Nanobody designs against beta-lactamase HcpC

The target was beta-lactamase HcpC from an unclassified Pseudoalteromonas, possibly one domain of it: MLEQNPELTPETQALIEKAQRGDADAQCNLGLMYINGQGVAQSDEKAVEYYHLAAEQGNALGQCNLGVMYKRGKGVAQSDEKAVKYYQLAAGQGNALGQCNLGVMYERGKGVAQSDESG

The starting nanobody, numbered sequentially like the target: EVQLQASGGGLVQAGGSLRLSCAASGRTLSNYTFAWFRQAPGKEREFVTAIRRGGGSTSYTDSVKGRFTISRDNAKNTVYLEMNSLKPEDTAVYYCATGAEGFFELSQEADDYDYWGQGTQVTVSS

Predicted structure:
Amino acid sequence: MLEQNPELTPETQALIEKAQRGDADAQCNLGLMYINGQGVAQSDEKAVEYYHLAAEQGNALGQCNLGVMYKRGKGVAQSDEKAVKYYQLAAGQGNALGQCNLGVMYERGKGVAQSDESG
Amino acid sequence: EVQLQASGGGLVQAGGSLRLSCAASGRTLSNYTFAWFRQAPGKEREFVTAIRRGGGSTSYTDSVKGRFTISRDNAKNTVYLEMNSLKPEDTAVYYCATGAEGFFELSQEADDYDYWGQGTQVTVSS
Repeated sequence: MLEQNPELTPETQALIEKAQRGDADAQCNLGLMYINGQGVAQSDEKAVEYYHLAAEQGNALGQCNLGVMYKRGKGVAQSDEKAVKYYQLAAGQGNALGQCNLGVMYERGKGVAQSDESG
Repeated sequence: EVQLQASGGGLVQAGGSLRLSCAASGRTLSNYTFAWFRQAPGKEREFVTAIRRGGGSTSYTDSVKGRFTISRDNAKNTVYLEMNSLKPEDTAVYYCATGAEGFFELSQEADDYDYWGQGTQVTVSS
């Protein structure tokens, strides 16, 4: 999966190289660029790939964003349970956005047991 | 739980002004994006404007640019919509909405917002 495009701007090429070297912030930024088709061809699947790499490294923003992708079924099969999993990881790191998203899931009973908040 | 209360609607003559408020409770919402949507009779709910968490970025639908201004006061957990140069076409129920869905810029999609107010009626007479 080594795609080279000489028409990419130097800035986008540098970001891709940083993300490929494992820089988690670069992976999150690149994921957002794929969501928006900014500097790269739009792809939910590529966005998920990079958010997953960032999330596996413990990047809380990557975990939150991957949770959103699962909640909406963008680039992955929809799953409230997997969304909750990634929101919990981000929230467990003190990430306010992860805490807010997790709260939404509990309040609406999605991906969690409503009668047992064993969070 | 998050609750939103929109107020400030009313009847106004074309060219007039109104200020809508959306007070949030249940949680501190400084980390949430807020948006205003509106629904005219017989039409689908449509995006009007949004403001990012932190207040640094805003977005407006084309028909309101230059006339409407969204703002937020995080200390009061309240979002405002200042509407100037009102037109009969602005007649609608105005809804505020909020959500904490990741890094999406200023989402114009209603499905991206998890919490909705009851709405406030704005009627602009010709």

All structures and binding effects here came from computation rather than measurement.

The first step was p.Glu101Pro + p.Asp114Leu in the binder's CDR3. Glu101 had formed salt bridges with target Lys71 and Arg72, while Asp114 had paired with target Lys71, touched Val104 and made a backbone hydrogen bond to Arg108. Grafting these mutations onto the starting design loosened its predicted grip and left no reliable pose. Removing two acids from beside a basic patch was a plausible cause.

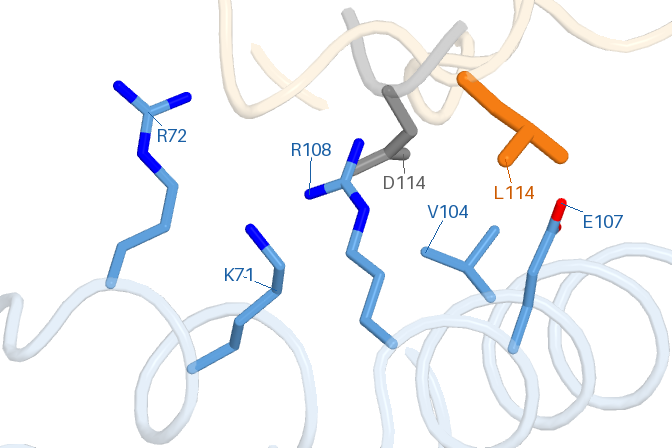
The p.Asp114Leu site near target Lys71, Val104 and Arg108, with the old side chain gray, the new one orange and target residues blue. Each close-up shows one of several predicted models, with close polar atoms joined by dashes; the discussion ignores those that don't recur across predictions.

Next came p.Ala100Pro + p.Glu101Asp + p.Phe103Gln in CDR3. Ala100 had touched target Cys100 and hydrogen-bonded through its backbone to Asn101, Glu101 had held its salt bridges, and Phe103 had rested on target Leu61. With these applied, predicted binding was enhanced, and the variant became the baseline. Pro100 lay against target Cys100, Asn101 and Val104, and Asp101 kept only the bridge to Arg72. Gln103 touched target Leu32 and Leu61 and made a backbone hydrogen bond to Asn65, while binder Phe104 gained target Asn65 and Met69. The loop may have seated better, though no mutation could be credited alone.

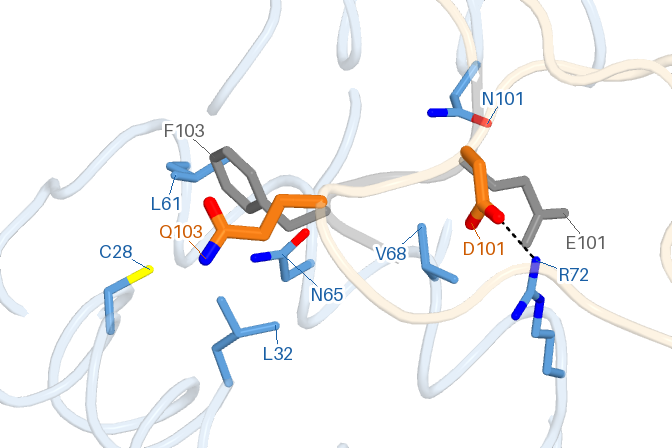
The p.Phe103Gln and p.Glu101Asp sites with target Leu32, Leu61, Asn65 and Arg72.

In CDR1, p.Asn31Leu replaced a residue that had only grazed target Ala96, Leu97 and Cys100. The predicted change in binding was negligible, so the baseline stayed. Leu31 did settle against target Ala96 and Cys100, but this extra contact brought no evident benefit.

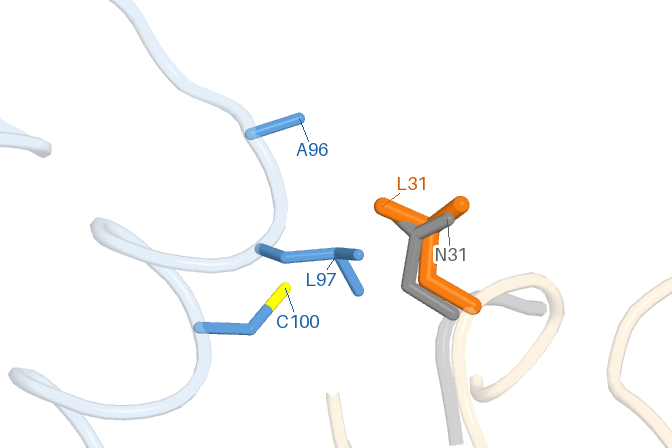
The p.Asn31Leu site with target Ala96, Leu97 and Cys100.

The following step was p.Tyr32Phe + p.Gly102Thr. Tyr32 in CDR1 had leaned on target Cys100, and Gly102 in CDR3 had skimmed target Asn65, Val68 and Leu97. In the model the pair seemed to help binding, and it was carried forward. Phe32 reached target Val104 as well as Cys100, and Thr102 met Val68. Elsewhere, binder Phe104 gained target Leu32, Tyr115 gained target Arg108, and Val2 made a backbone hydrogen bond to target Glu107. Closer nonpolar packing probably contributed, though the two mutations were not separated.

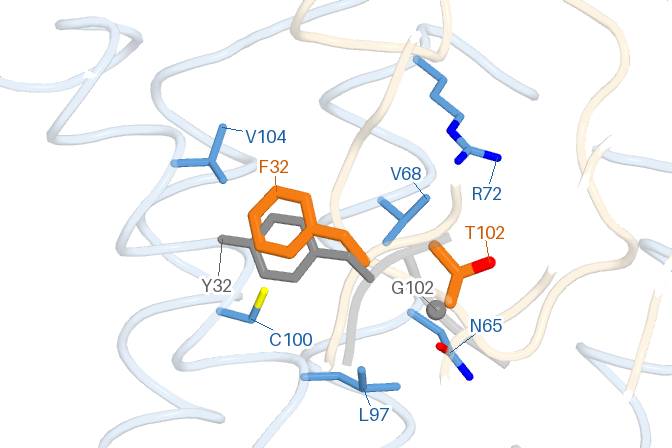
The p.Tyr32Phe and p.Gly102Thr sites with target Val68, Cys100 and Val104.

Then came p.Phe32Ile + p.Gln103Glu + p.Phe104Tyr. Phe32 had covered target Cys100 and Val104, and Gln103 had contacted target Leu32, Leu61 and Asn65. Phe104 had filled a pocket of target Leu32, Ile35, Tyr51, Asn65, Val68 and Met69. The variant's computed affinity was far lower than the baseline's, and no dependable pose emerged. The lost ring at binder position 32, or a new charge or hydroxyl in largely nonpolar surroundings, could have been responsible.

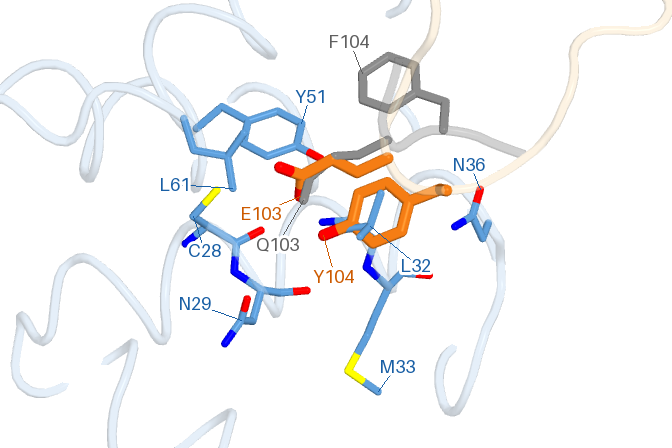
The p.Phe104Tyr and p.Gln103Glu sites, laid onto the baseline pose, with target Leu32, Tyr51 and Leu61.

The step p.Phe32Trp + p.Thr102Asn + p.Phe104Thr altered the same two phenylalanines and the threonine beside target Val68. Against the baseline, this variant was predicted to bind more weakly. Trp32 preserved the old contacts and Asn102 added a hydrogen bond to target Asn101, but Thr104 retained only target Ile35. Binder Arg53 also lost target Leu97, and Glu105 lost target Asn36. An underfilled pocket was the likeliest explanation.

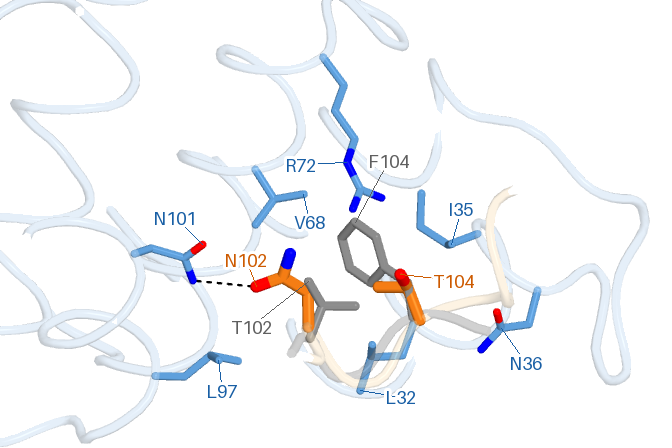
The p.Phe104Thr and p.Thr102Asn sites with target Leu32, Ile35, Val68 and Asn101.

In p.Phe104Ser + p.Glu109Phe + p.Asp112His, the replaced CDR3 residues were the pocket's occupant, a glutamate without lasting target contact, and an aspartate paired with target Arg72. Grafting these onto the baseline greatly loosened its modelled grip, and the binder could not be placed reliably. Serine was presumably too small for the pocket, and histidine could not supply aspartate's negative charge.

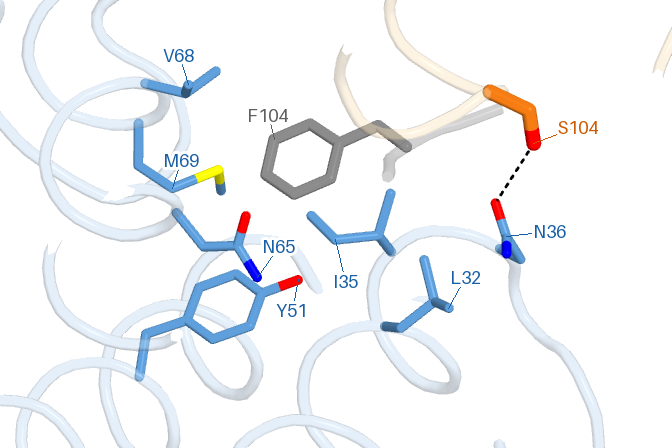
The p.Phe104Ser site with target Leu32, Ile35, Tyr51, Val68 and Met69.

The single mutation p.Tyr115Met came at the end of CDR3, where tyrosine had lain against target Val104, Glu107 and Arg108 and hydrogen-bonded to Glu107. With it applied, predicted binding was reduced. Met115 held no stable contact, and binder Glu1 lost a backbone hydrogen bond to target Glu107. A flexible nonpolar chain apparently could not stand in for a flat ring with a hydroxyl.

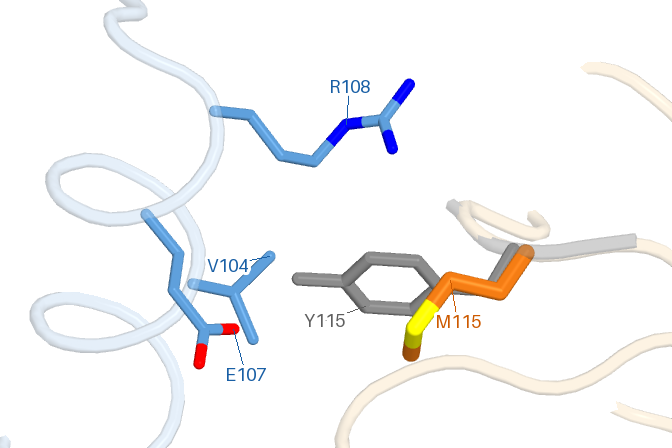
The p.Tyr115Met site with target Val104, Glu107 and Arg108.

Next, p.Phe32Leu + p.Ser107Tyr replaced the ring over target Cys100 and Val104 and a CDR3 serine that had just brushed target Arg72. The computed change in binding was a large decrease, with no trustworthy pose. As with isoleucine earlier, an aliphatic residue at binder position 32 may have fitted poorly, although the bulky Tyr107 could equally have disturbed the loop.

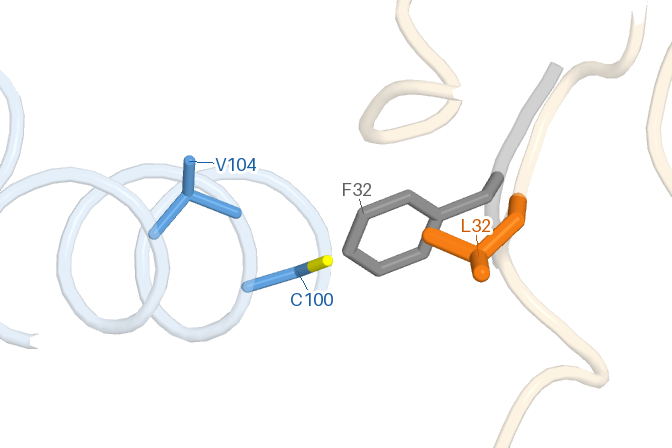
The p.Phe32Leu site with target Cys100 and Val104.

The pair p.Thr102Ser + p.Tyr115Ser shortened the residue touching target Val68 and the one spanning target Val104, Glu107 and Arg108. It seemed to hurt predicted binding badly, and the model settled on no convincing pose. Given the methionine result, losing Tyr115 probably accounted for at least part of this.

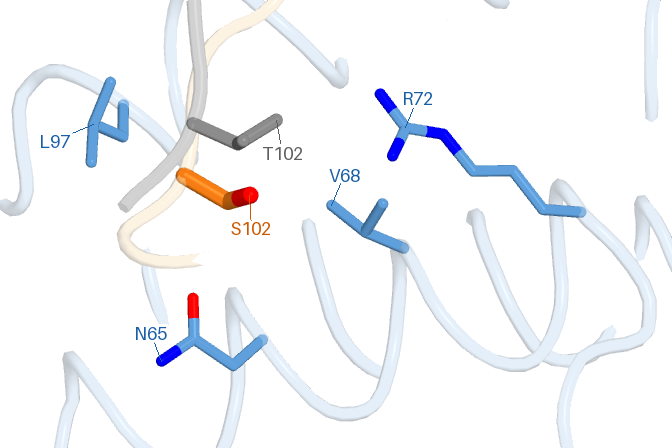
The p.Thr102Ser site with target Asn65, Val68 and Leu97.

With p.Thr102Glu + p.Phe104Ile, the neighbor of target Val68 and the pocket's phenylalanine changed together. The variant's expected affinity was lower than the baseline's. Glu102 formed salt bridges with target Lys71 and Arg72, and binder Glu105 traded target Asn36 for bridges with Arg72 and Lys74. Ile104, however, no longer reached target Leu32 or Met69. The added charge pairs apparently did not make up for a less complete fit in the pocket.

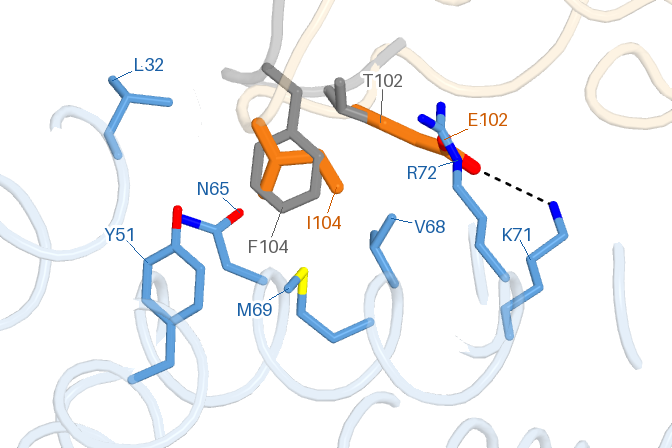
The p.Phe104Ile and p.Thr102Glu sites with target Leu32, Met69, Lys71 and Arg72.

The step p.Gln103Ile + p.Glu109Asp + p.Tyr115Asn followed. Gln103 had touched target Leu32 and Leu61 and hydrogen-bonded to Asn65, Glu109 had no regular partner, and Tyr115 had hydrogen-bonded to target Glu107 beside Val104 and Arg108. Against the baseline, the variant was predicted to bind far more weakly, and its placement was uncertain. Losing the tyrosine was again a suspect, but the other mutations could not be cleared.

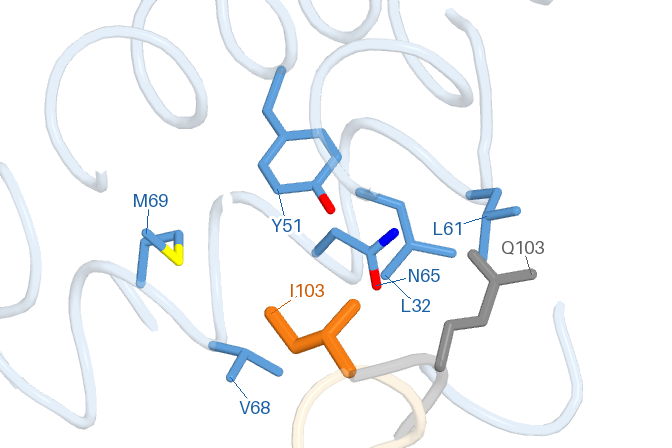
The p.Gln103Ile site with target Leu32, Leu61 and Asn65.

Then p.Gln103Pro alone replaced that glutamine beside target Leu32, Leu61 and Asn65. Grafting it onto the baseline improved the predicted grip, making this the new baseline. Pro103 lay against target Leu32 and Asn65, giving up Leu61 and the hydrogen bond. Binder Asn31 gained target Leu97, while Val2 lost its bond to target Glu107. The contacts did not explain the gain, but proline may have stiffened the loop in a shape that suited the neighboring Phe104.

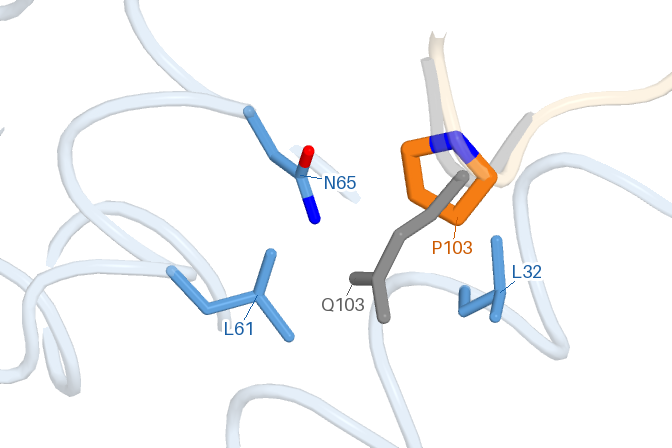
The p.Gln103Pro site with target Leu32, Leu61 and Asn65.

The combination p.Phe104Ile + p.Asp112Pro + p.Tyr115Glu changed the pocket residue, the partner of target Arg72 and the hydrogen-bond partner of target Glu107. With it applied, computed binding was sharply reduced and no credible pose remained. Several anchors had gone at once, and Glu115 may also have been repelled by the target's glutamate.

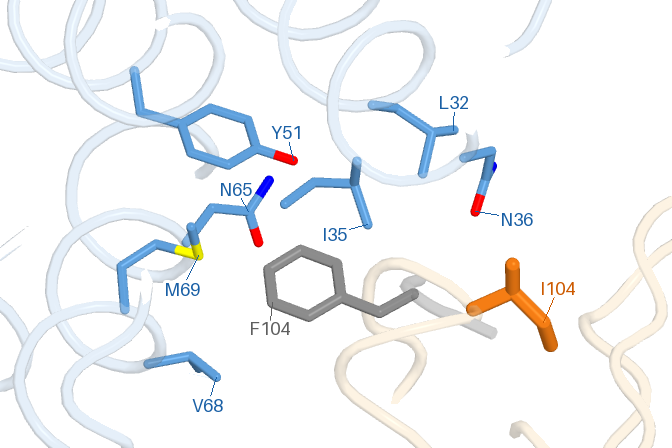
The p.Phe104Ile site with target Leu32, Ile35, Tyr51, Val68 and Met69.

In p.Phe34Thr + p.Pro103Gln, Phe34 of CDR1 had made no sustained target contact, while Pro103 had touched target Leu32 and Asn65. The predicted change in binding was a large decrease, without a reliable pose. Since the previous baseline had docked with Gln103, suspicion fell mainly on Thr34. The phenylalanine probably supported the binder's own fold beneath the loops.

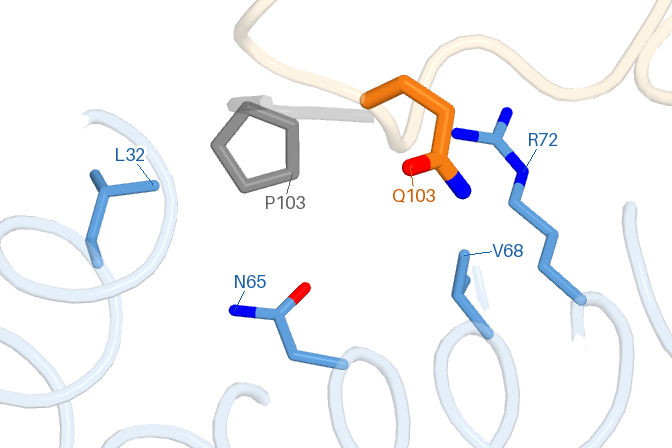
The p.Pro103Gln site, laid onto the baseline pose, with target Leu32 and Asn65.

Next came p.Pro100Ala + p.Thr102Gly + p.Asp111Asn in CDR3. Pro100 had sat against target Cys100, Asn101 and Val104, Thr102 had met target Val68, and Asp111 had no consistent contact. In the model these mutations seemed to hurt binding greatly. Ala100 had only a backbone hydrogen bond to target Asn101, Gly102 scarcely reached the surface, and Asn111 remained free. Binder Pro103 and Phe104 both lost target Leu32, with Phe104 gaining target Arg72 and Lys74. A more flexible, less well-packed loop had probably slipped.

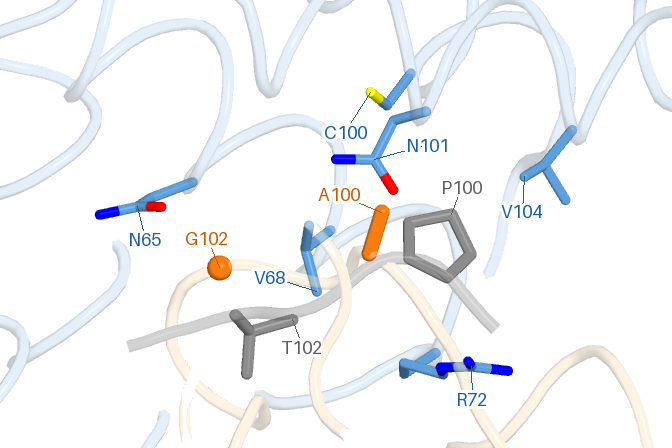
The p.Pro100Ala and p.Thr102Gly sites with target Val68, Cys100, Asn101 and Val104.

The mutation p.Phe104Leu replaced only the ring lodged among target Leu32, Ile35, Tyr51, Asn65, Val68 and Met69. The variant's predicted affinity was lower than the baseline's. Leu104 kept just target Tyr51 and Val68, and binder Pro103 lost target Leu32. Hydrophobicity alone seemed insufficient without the ring's size and shape.

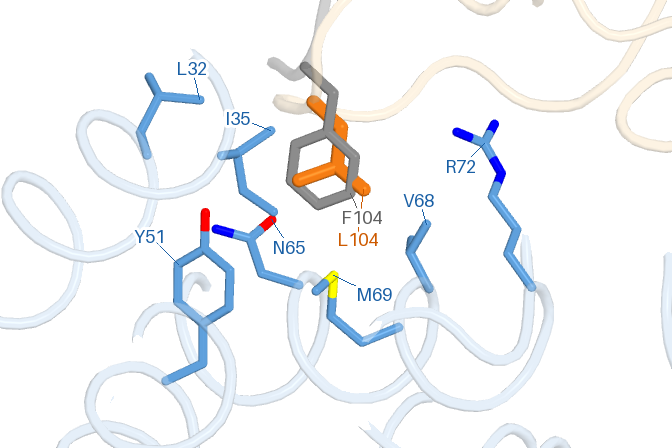
The p.Phe104Leu site with target Leu32, Ile35, Tyr51, Val68 and Met69.

The best design overall carried p.Tyr32Phe + p.Ala100Pro + p.Glu101Asp + p.Gly102Thr + p.Phe103Pro relative to the start. It had a confidently modelled interface and was predicted to bind far better than the starting nanobody: EVQLQASGGGLVQAGGSLRLSCAASGRTLSNFTFAWFRQAPGKEREFVTAIRRGGGSTSYTDSVKGRFTISRDNAKNTVYLEMNSLKPEDTAVYYCATGPDTPFELSQEADDYDYWGQGTQVTVSS

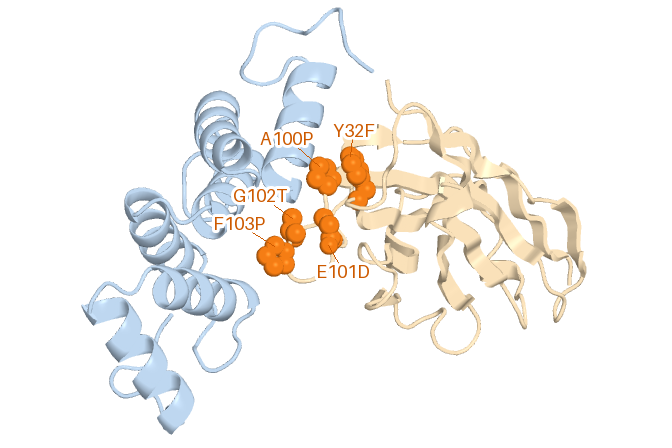
The whole final complex, with the target pale blue, the binder pale orange and side chains differing from the start as orange spheres.

For this target, the predictions favored Phe104 in the pocket around target Leu32, Ile35, Tyr51, Val68 and Met69, and Tyr115 against target Val104, Glu107 and Arg108, each supported by a single-mutation comparison. They also favored Pro103 over glutamine. Phe32 and Pro100 over target Cys100 and Val104, and Thr102 against target Val68, were supported only in combination. Charge pairs completed the modelled interface, with binder Asp112 and Asp114 facing target Arg72 and Lys71, and binder Arg27 facing target Glu107. The predictions argued against smaller residues at binder positions 104 and 115 and, less directly, against an aliphatic residue at 32, loss of Phe34, a looser CDR3 or removal of the acids facing the basic patch.